Binding the sheet face of exoenzyme S

This site asks a binder to cover greasy side chains on a β-sheet while living with the charged residues and exposed backbone around them. It lies on the ADP-ribosyltransferase core domain of secreted exoenzyme S from Pseudomonas aeruginosa. Nothing here has been measured; the structures and the effects on binding are all computed.

Target: DGLVKRFGADAEKYLGRQPGGIHSDAEVMALGLYTGIHYADLNRALRQGQELDAGQKLIDQGMSAAFEKSGQAEQVVKTFRGTRGGDAFNAVEEGKVGHDDGYLSTSLNPGVARSFGQGTISTVFGRSGIDVSGISNYKNEKEILYNKETDMRVLLSASDEQGVTRRVLEEAALGE

Starting minibinder: SKKLRKLAKKYRKKLKKSKSGKTRKKYKKLFKKELKILARKVVKYGVSEEDVAQAVMDQFFGD

Predicted starting complex, target first:
């Protein structure tokens, strides 16, 4: 609705990509727009505590609603994430819980995740991720998306002599 | 964790010196075995030491 008014065809192209799914058109369009070009500026704003612009607010609202509906998978899902530098979990001591203020993109394929990261490679064990491969134009990335501010426990963290950090995370809710 | 860092360094060196695929497979299996011992000390909840050890193996060797 608002997403169509703001983004037009760029939003509408994602309609129908999740037929029979539980997500509304607004939620599908928000996820689609995020996986396209909007993830970078949205996450930067969230991570830096900046006010979102009108388009970013619409995407954030649709994504938040999508996560609220998705709930949790019956089984723990293992995914991988690579970043060029550090990430929010650099400040989290092993055994402790922290979160990323932005949305957390992961992949079912460790090779894809490794190709993005010269700084940090992480494994994420969780149940609340959304499989966006049916929506995204980049289906070979096999992306599983986690909501902003999802609490993760750092199980292992180590940096090598070349500065590459390897980390294992689990969604904190798994222990509830 | 200093233990994971030391363990990874140890086996990276052994694999770098290995000349045969058979020897490399042996060292990967030994690395994973030691990773399971380390993982056993940190898992408490919904994931197993096998899951954590394999996750580290996938970070190093996964496709």

The binder has 63 residues, and every higher number below belongs to the target. The binder's third helix lays Val52 and Ala55 across the target's Val168, Thr123 and Phe125, its second meets Leu156, and its N-terminal end follows Ser157 to Asp160. Each mutant is made from the best design so far, the parent.

In silico, Val42Thr should raise affinity for the target. At the end of helix 2, valine rests on target Leu156, whereas threonine lies against Glu94, Gly95 and Leu155 and hydrogen bonds to the Leu155 backbone. A side chain of similar size carrying a hydroxyl seems to fit this partly polar spot better. This mutant becomes the parent.

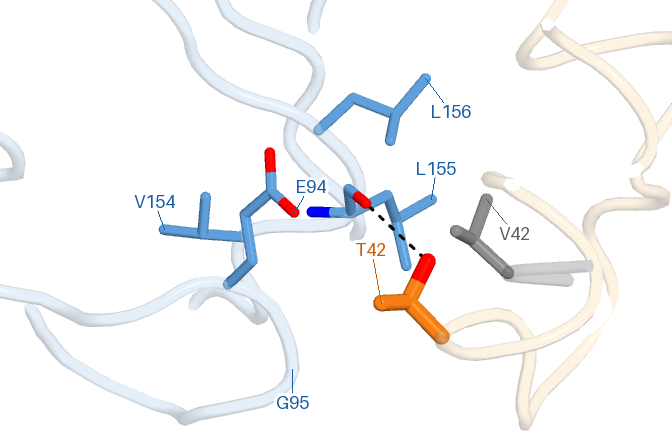
Val42Thr beside target Glu94, Gly95, Leu155 and Leu156, with the old side chain gray, the new one orange and target residues blue. In every panel, a dashed line is a polar contact in that particular model; the text goes by what most predictions agree on, which may be fewer bonds.

Scoring of Lys44Arg with Tyr45Gly places the pair above the parent in predicted binding. Arg44, like the lysine, lies against target Arg153 despite their shared charge. Its loop neighbor loses the ring that touched Glu170 and Ala173, and as glycine only grazes Leu174 and Gly175, while binder Val47 trades packing against Glu170 for a backbone hydrogen bond to it. Glycine may let the loop settle, but neither mutation is tested alone. Both are carried forward.

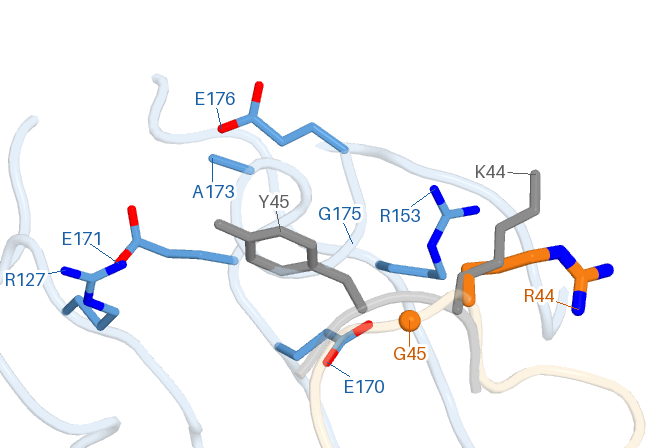
Lys44Arg and Tyr45Gly with target Arg153, Glu170, Ala173 and Gly175.

Following Gln59Glu, the target is predicted to be bound less well than by the parent. The glutamine, on helix 3, hydrogen bonds to target Thr123 and the Arg167 backbone and leans on Arg166. Glutamate gives these up for a salt bridge to Arg114, apparently a poor exchange in this parent.

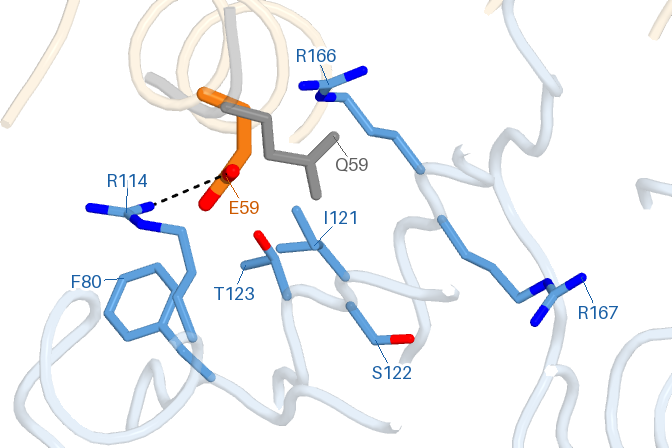
Gln59Glu with target Arg114, Thr123, Arg166 and Arg167.

As long as Arg44Gln and Gln59Ala are both included, the binder is expected to underperform the parent. Gln44 still touches target Arg153, now without the charge repulsion. Ala59 stays against Arg166 but has no side-chain amide to bond with Thr123 or the Arg167 backbone, which is plausibly where the cost lies.

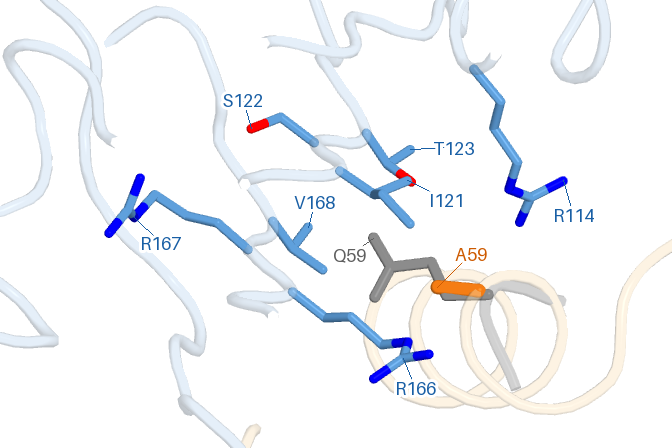
Gln59Ala with target Thr123, Arg166 and Arg167.

If Lys16Arg is applied to the binder, modelled binding stays flat. Neither side chain makes lasting contact with the target from this part of helix 1, and the charge is conserved. The parent stands.

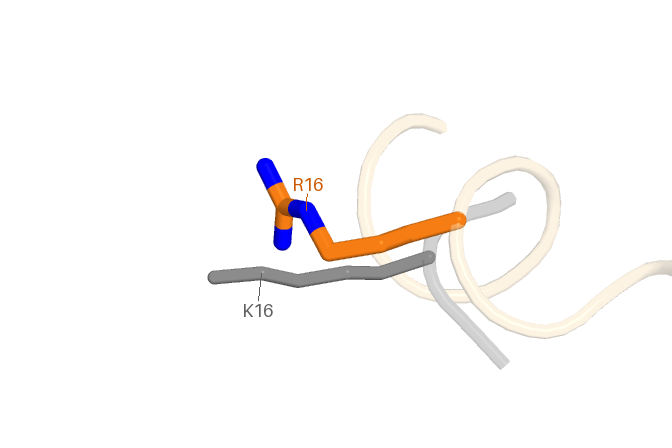
Lys16Arg, with no target residue near enough to draw.

The Gly46Tyr mutant is predicted to bind less avidly than the parent, though with some doubt. The loop glycine only skims the target, while tyrosine reaches Val76, Arg127 and Glu170 and hydrogen bonds to the Glu171 backbone. These added contacts do not explain a loss; perhaps the loop prefers a conformation that comes more easily to glycine.

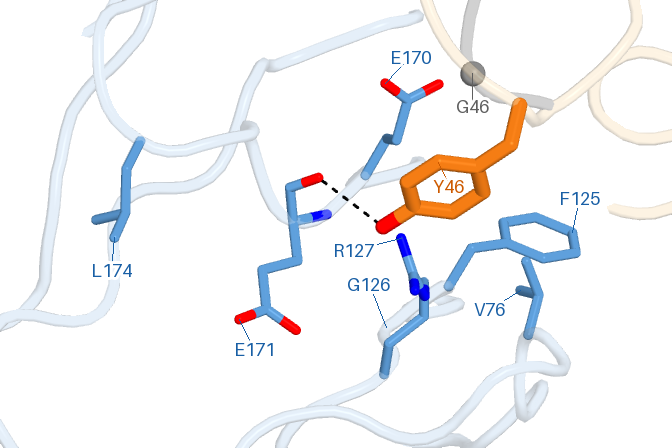
Gly46Tyr with target Val76, Arg127, Glu170 and Glu171.

In silico, Lys41Leu with Thr42Ser should lower affinity. Binder position 41 has no steady partner either way. Ser42 keeps the hydrogen bond to the target's Leu155 backbone but, lacking threonine's methyl, no longer touches Glu94 and Gly95. That suggests the bond alone is insufficient, although the leucine may carry its own cost.

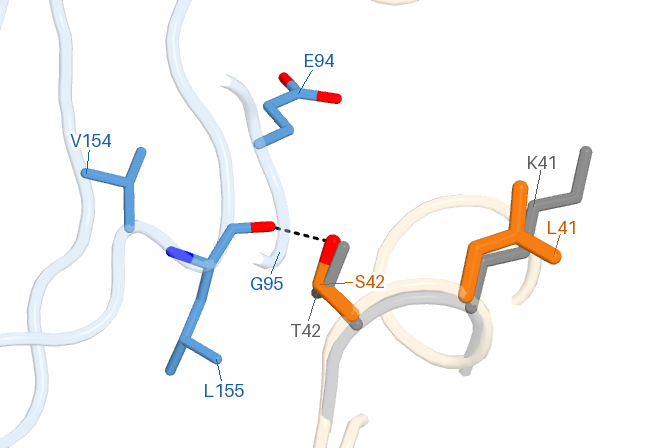
Lys41Leu and Thr42Ser with target Glu94, Gly95 and Leu155.

Scoring of Ala55Val with Gln59Glu puts predicted binding far below the parent's. Valine meets the same target residues as alanine, Thr123, Phe125 and Val168, but Glu59 now hardly reaches its partners and binder Val52 comes away from Val168. The drop exceeds that for Gln59Glu alone, so the bulkier, β-branched valine may be propping helix 3 off the sheet.

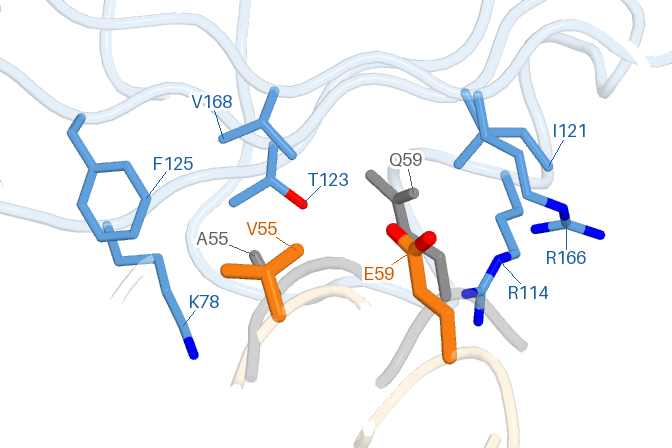
Ala55Val and Gln59Glu with target Arg114, Thr123, Phe125 and Val168.

Following Arg12Tyr and Val47Asp, the target is expected to be bound far more weakly than by the parent. The mutant cannot be placed reliably on the target, so there are no new contacts to read. In the parent, Arg12 has no lasting partner, while Val47 rests on target Phe125 and bonds to Glu170 through its backbone. A carboxylate between an aromatic ring and another acid is the likelier culprit, though the two mutations are not separated.

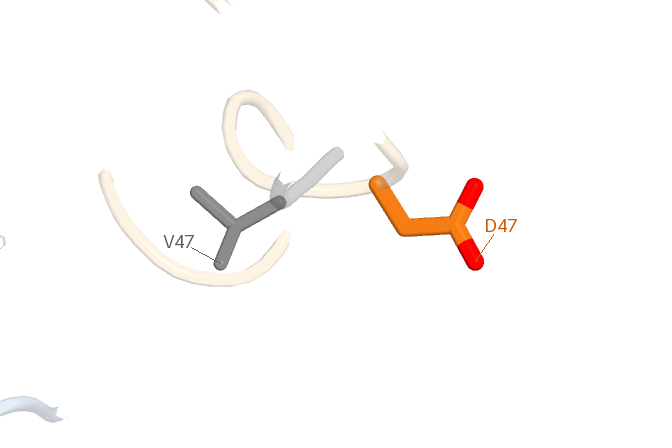
Val47Asp, with the old binder laid onto the new pose and no target residue near enough to draw.

With Arg5Lys and Arg44Gln both included, the binder is predicted to track the parent closely. On helix 1, lysine replaces arginine's hydrogen bond to the target's Ser159 backbone with simple contact. Gln44 stays against Arg153, and removing the like charge brings no evident gain in this pairing. The mutant is set aside.

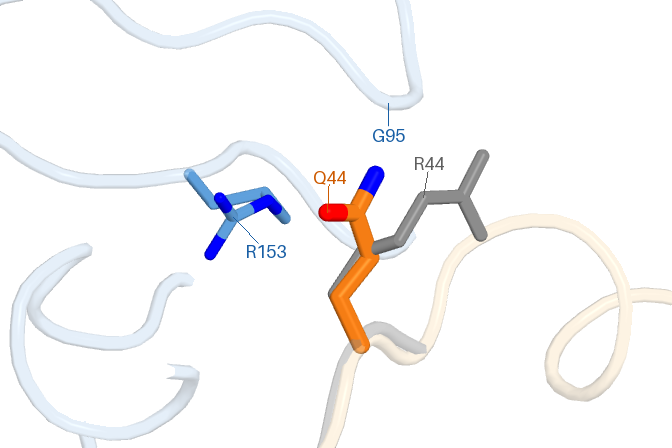
Arg44Gln with target Gly95 and Arg153.

If Val47His and Asp63Tyr are applied, computed binding falls steeply. His47 keeps the contact with target Phe125 and hydrogen bonds to Glu170, and the C-terminal tyrosine lies on Phe80 and Pro110, where aspartate only brushed the proline. Meanwhile binder Asp58 loses its salt bridge to target Lys78. That loss, or a polar ring in valine's greasy seat, may contribute, but the contacts do not fully account for so large a drop.

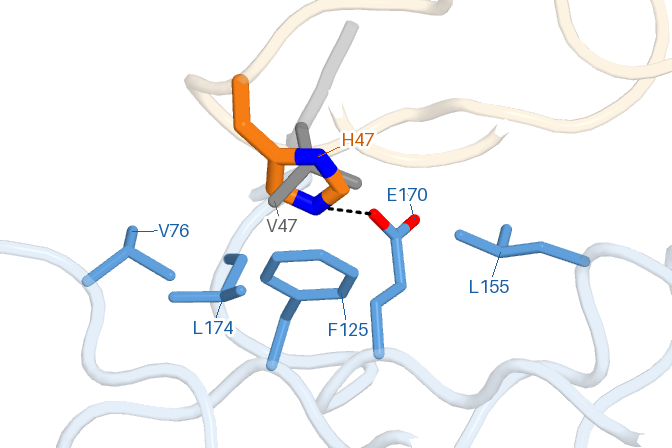
Val47His with target Val76, Phe125, Leu155 and Glu170.

The Thr42Met and Arg44Gln double mutant is predicted to bind much as the parent does. Methionine cannot make threonine's hydrogen bond to the target's Leu155 backbone but still lies against Glu94 and Leu155, and Gln44 now hydrogen bonds to Arg153. Either packing can stand in for the bond at position 42, or the two mutations offset each other. The parent is kept.

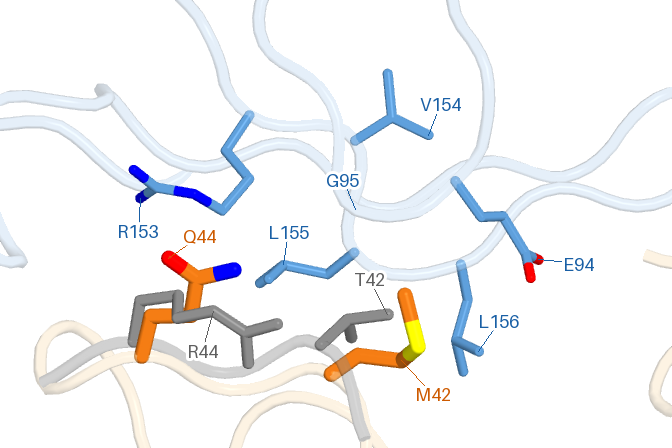
Thr42Met and Arg44Gln with target Glu94, Arg153 and Leu155.

In silico, Val47Met with Val56Leu should leave affinity about where it is. Met47 keeps valine's contacts and extends to target Val76 and Leu174, while Leu56 settles against Leu156 and Val168, which the shorter side chain scarcely reached. Both positions seem to have room for a larger hydrophobe, but the extra contact brings no evident benefit, and neither mutation is retained.

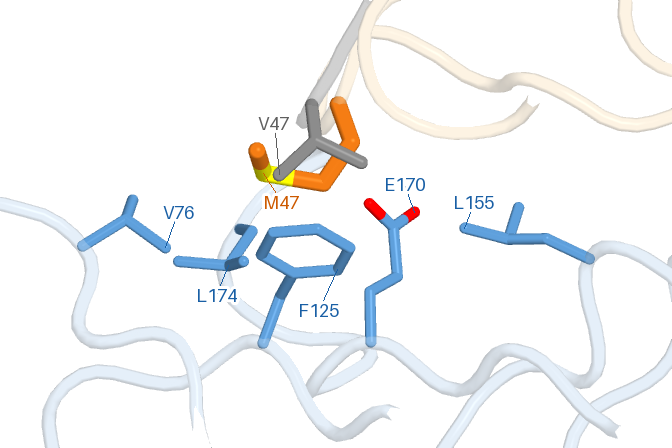
Val47Met with target Val76, Phe125, Glu170 and Leu174.

Scoring of Arg5Lys with Phe60Tyr places the pair slightly above the parent in predicted binding. Lys5 again touches target Ser159 without arginine's hydrogen bond, and Tyr60 lies on Arg166 as phenylalanine did. Binder Arg12 gains a salt bridge to Asp160, and the Gln59 backbone a hydrogen bond to Arg166. A more polar ring may suit this charged edge of the sheet, but the small gain cannot be assigned to either mutation. This mutant becomes the parent.

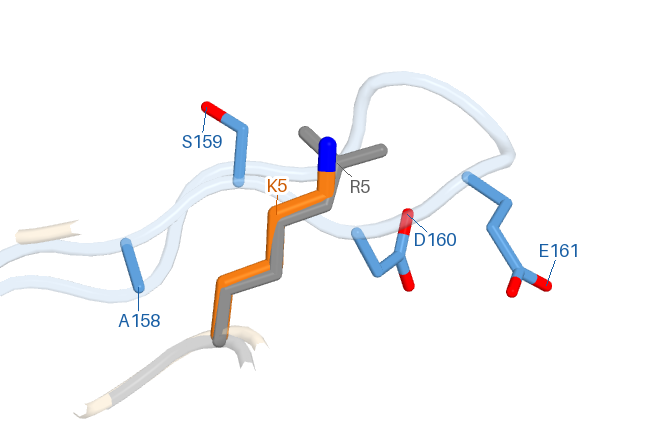
Arg5Lys with target Ala158, Ser159, Asp160 and Glu161.

Following Lys29Arg and Gln59Glu, the target is predicted to be bound about as well as by the new parent. Position 29, on helix 2, has no steady target partner with either side chain. This time Glu59 keeps glutamine's hydrogen bonds to target Thr123 and the Arg167 backbone and adds one to the Thr123 backbone. Glutamate seems tolerable when that network survives, though it is unclear why it survives here. The parent stands.

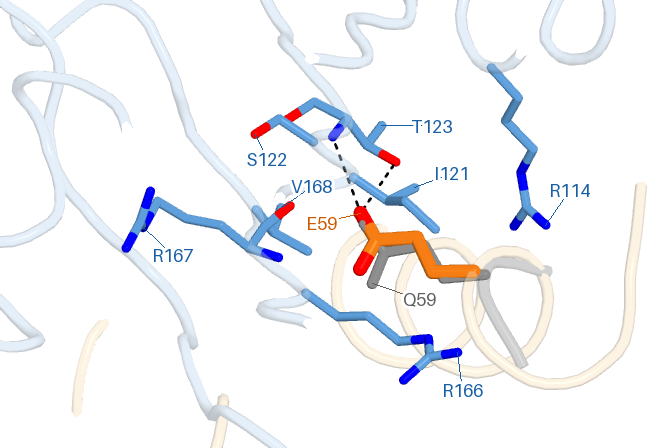
Gln59Glu with target Arg114, Ile121, Thr123, Arg166 and Arg167.

As long as Arg12Gln and Val56Pro are included, the binder is expected to fall far short of the parent. No trustworthy pose emerges for this mutant. Glutamine cannot form Arg12's salt bridge to target Asp160, but the previous parent managed without it. Val56 only skims Leu156 and Val168, so I suspect damage to the fold: proline lacks a backbone NH and could kink helix 3 between Ala55 and Gln59.

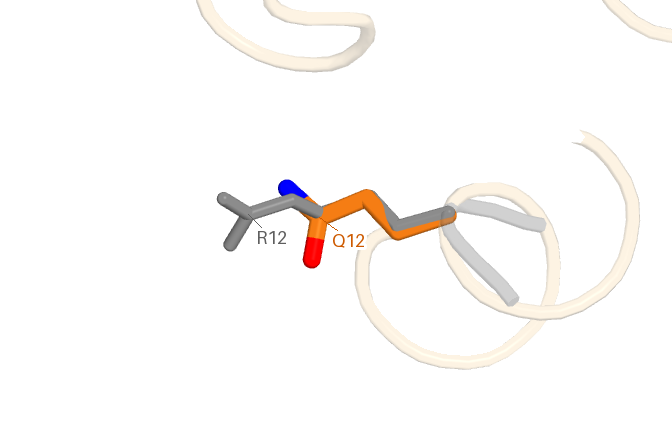
Arg12Gln, with the old binder laid onto the new pose and no target residue near enough to draw.

If Val56Ala and Gln59Glu are applied, modelled binding stays flat. Alanine, like valine, makes only glancing contact with target Leu156 and Val168, and it sits comfortably in a helix. Glu59 again holds the bonds to Thr123 and the Arg167 backbone. Binder Asp58 loses its salt bridge to Lys78 with no evident net cost, which argues against that bridge being essential. The parent is unchanged.

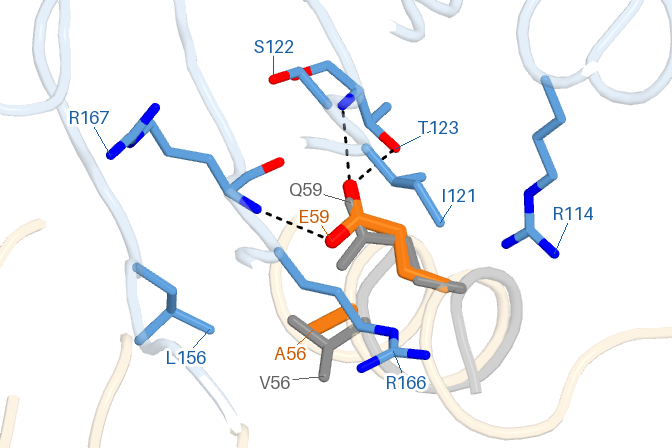
Val56Ala and Gln59Glu with target Thr123, Leu156, Arg166 and Arg167.

The best design is therefore the one carrying Arg5Lys, Val42Thr, Lys44Arg, Tyr45Gly and Phe60Tyr. It is predicted to bind far better than the starting design, and its interface is modelled with confidence.

Final minibinder: SKKLKKLAKKYRKKLKKSKSGKTRKKYKKLFKKELKILARKTVRGGVSEEDVAQAVMDQYFGD

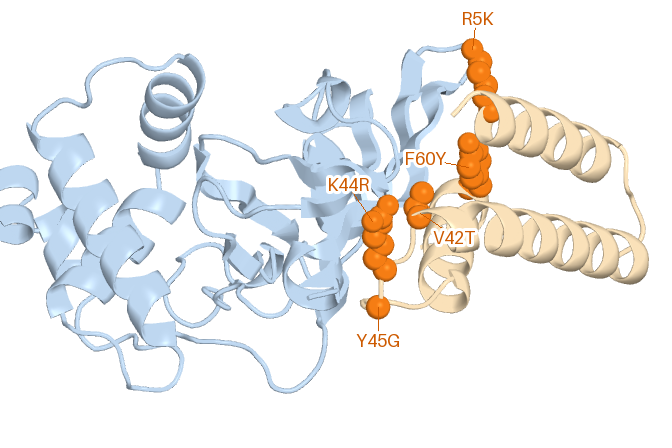
The final complex, with the target pale blue, the binder pale orange and the side chains that differ from the start as orange spheres.

The predictions favor an unbroken helix 3 lying close on the sheet, with Val52 over the target's Leu155, Leu156 and Val168 and a small residue, Ala55, against Thr123 and Phe125. Position 59 should hydrogen bond to Thr123 and the Arg167 backbone, which glutamine does more dependably than glutamate. An aromatic ring at 60 covers Arg166, while position 56 appears to accept alanine, valine or leucine.

At the end of helix 2, they favor threonine at 42, which combines packing with a bond to the target backbone. The following loop does best with glycines at 45 and 46 and a nonpolar side chain at 47 against Phe125. Polar contacts line the rim, from binder Ser1, Lys9, Arg12, Asp58 and Asp63 to target Glu94, Glu161, Asp160, Lys78 and Arg114 respectively, though none is tested alone.

The things to avoid, all inferred from double mutants, are an acidic or polar side chain at 47, added bulk at 55, proline in helix 3, and trimming the side chains at 42 or 59. Larger residues that merely touch more of this target bring no predicted gain.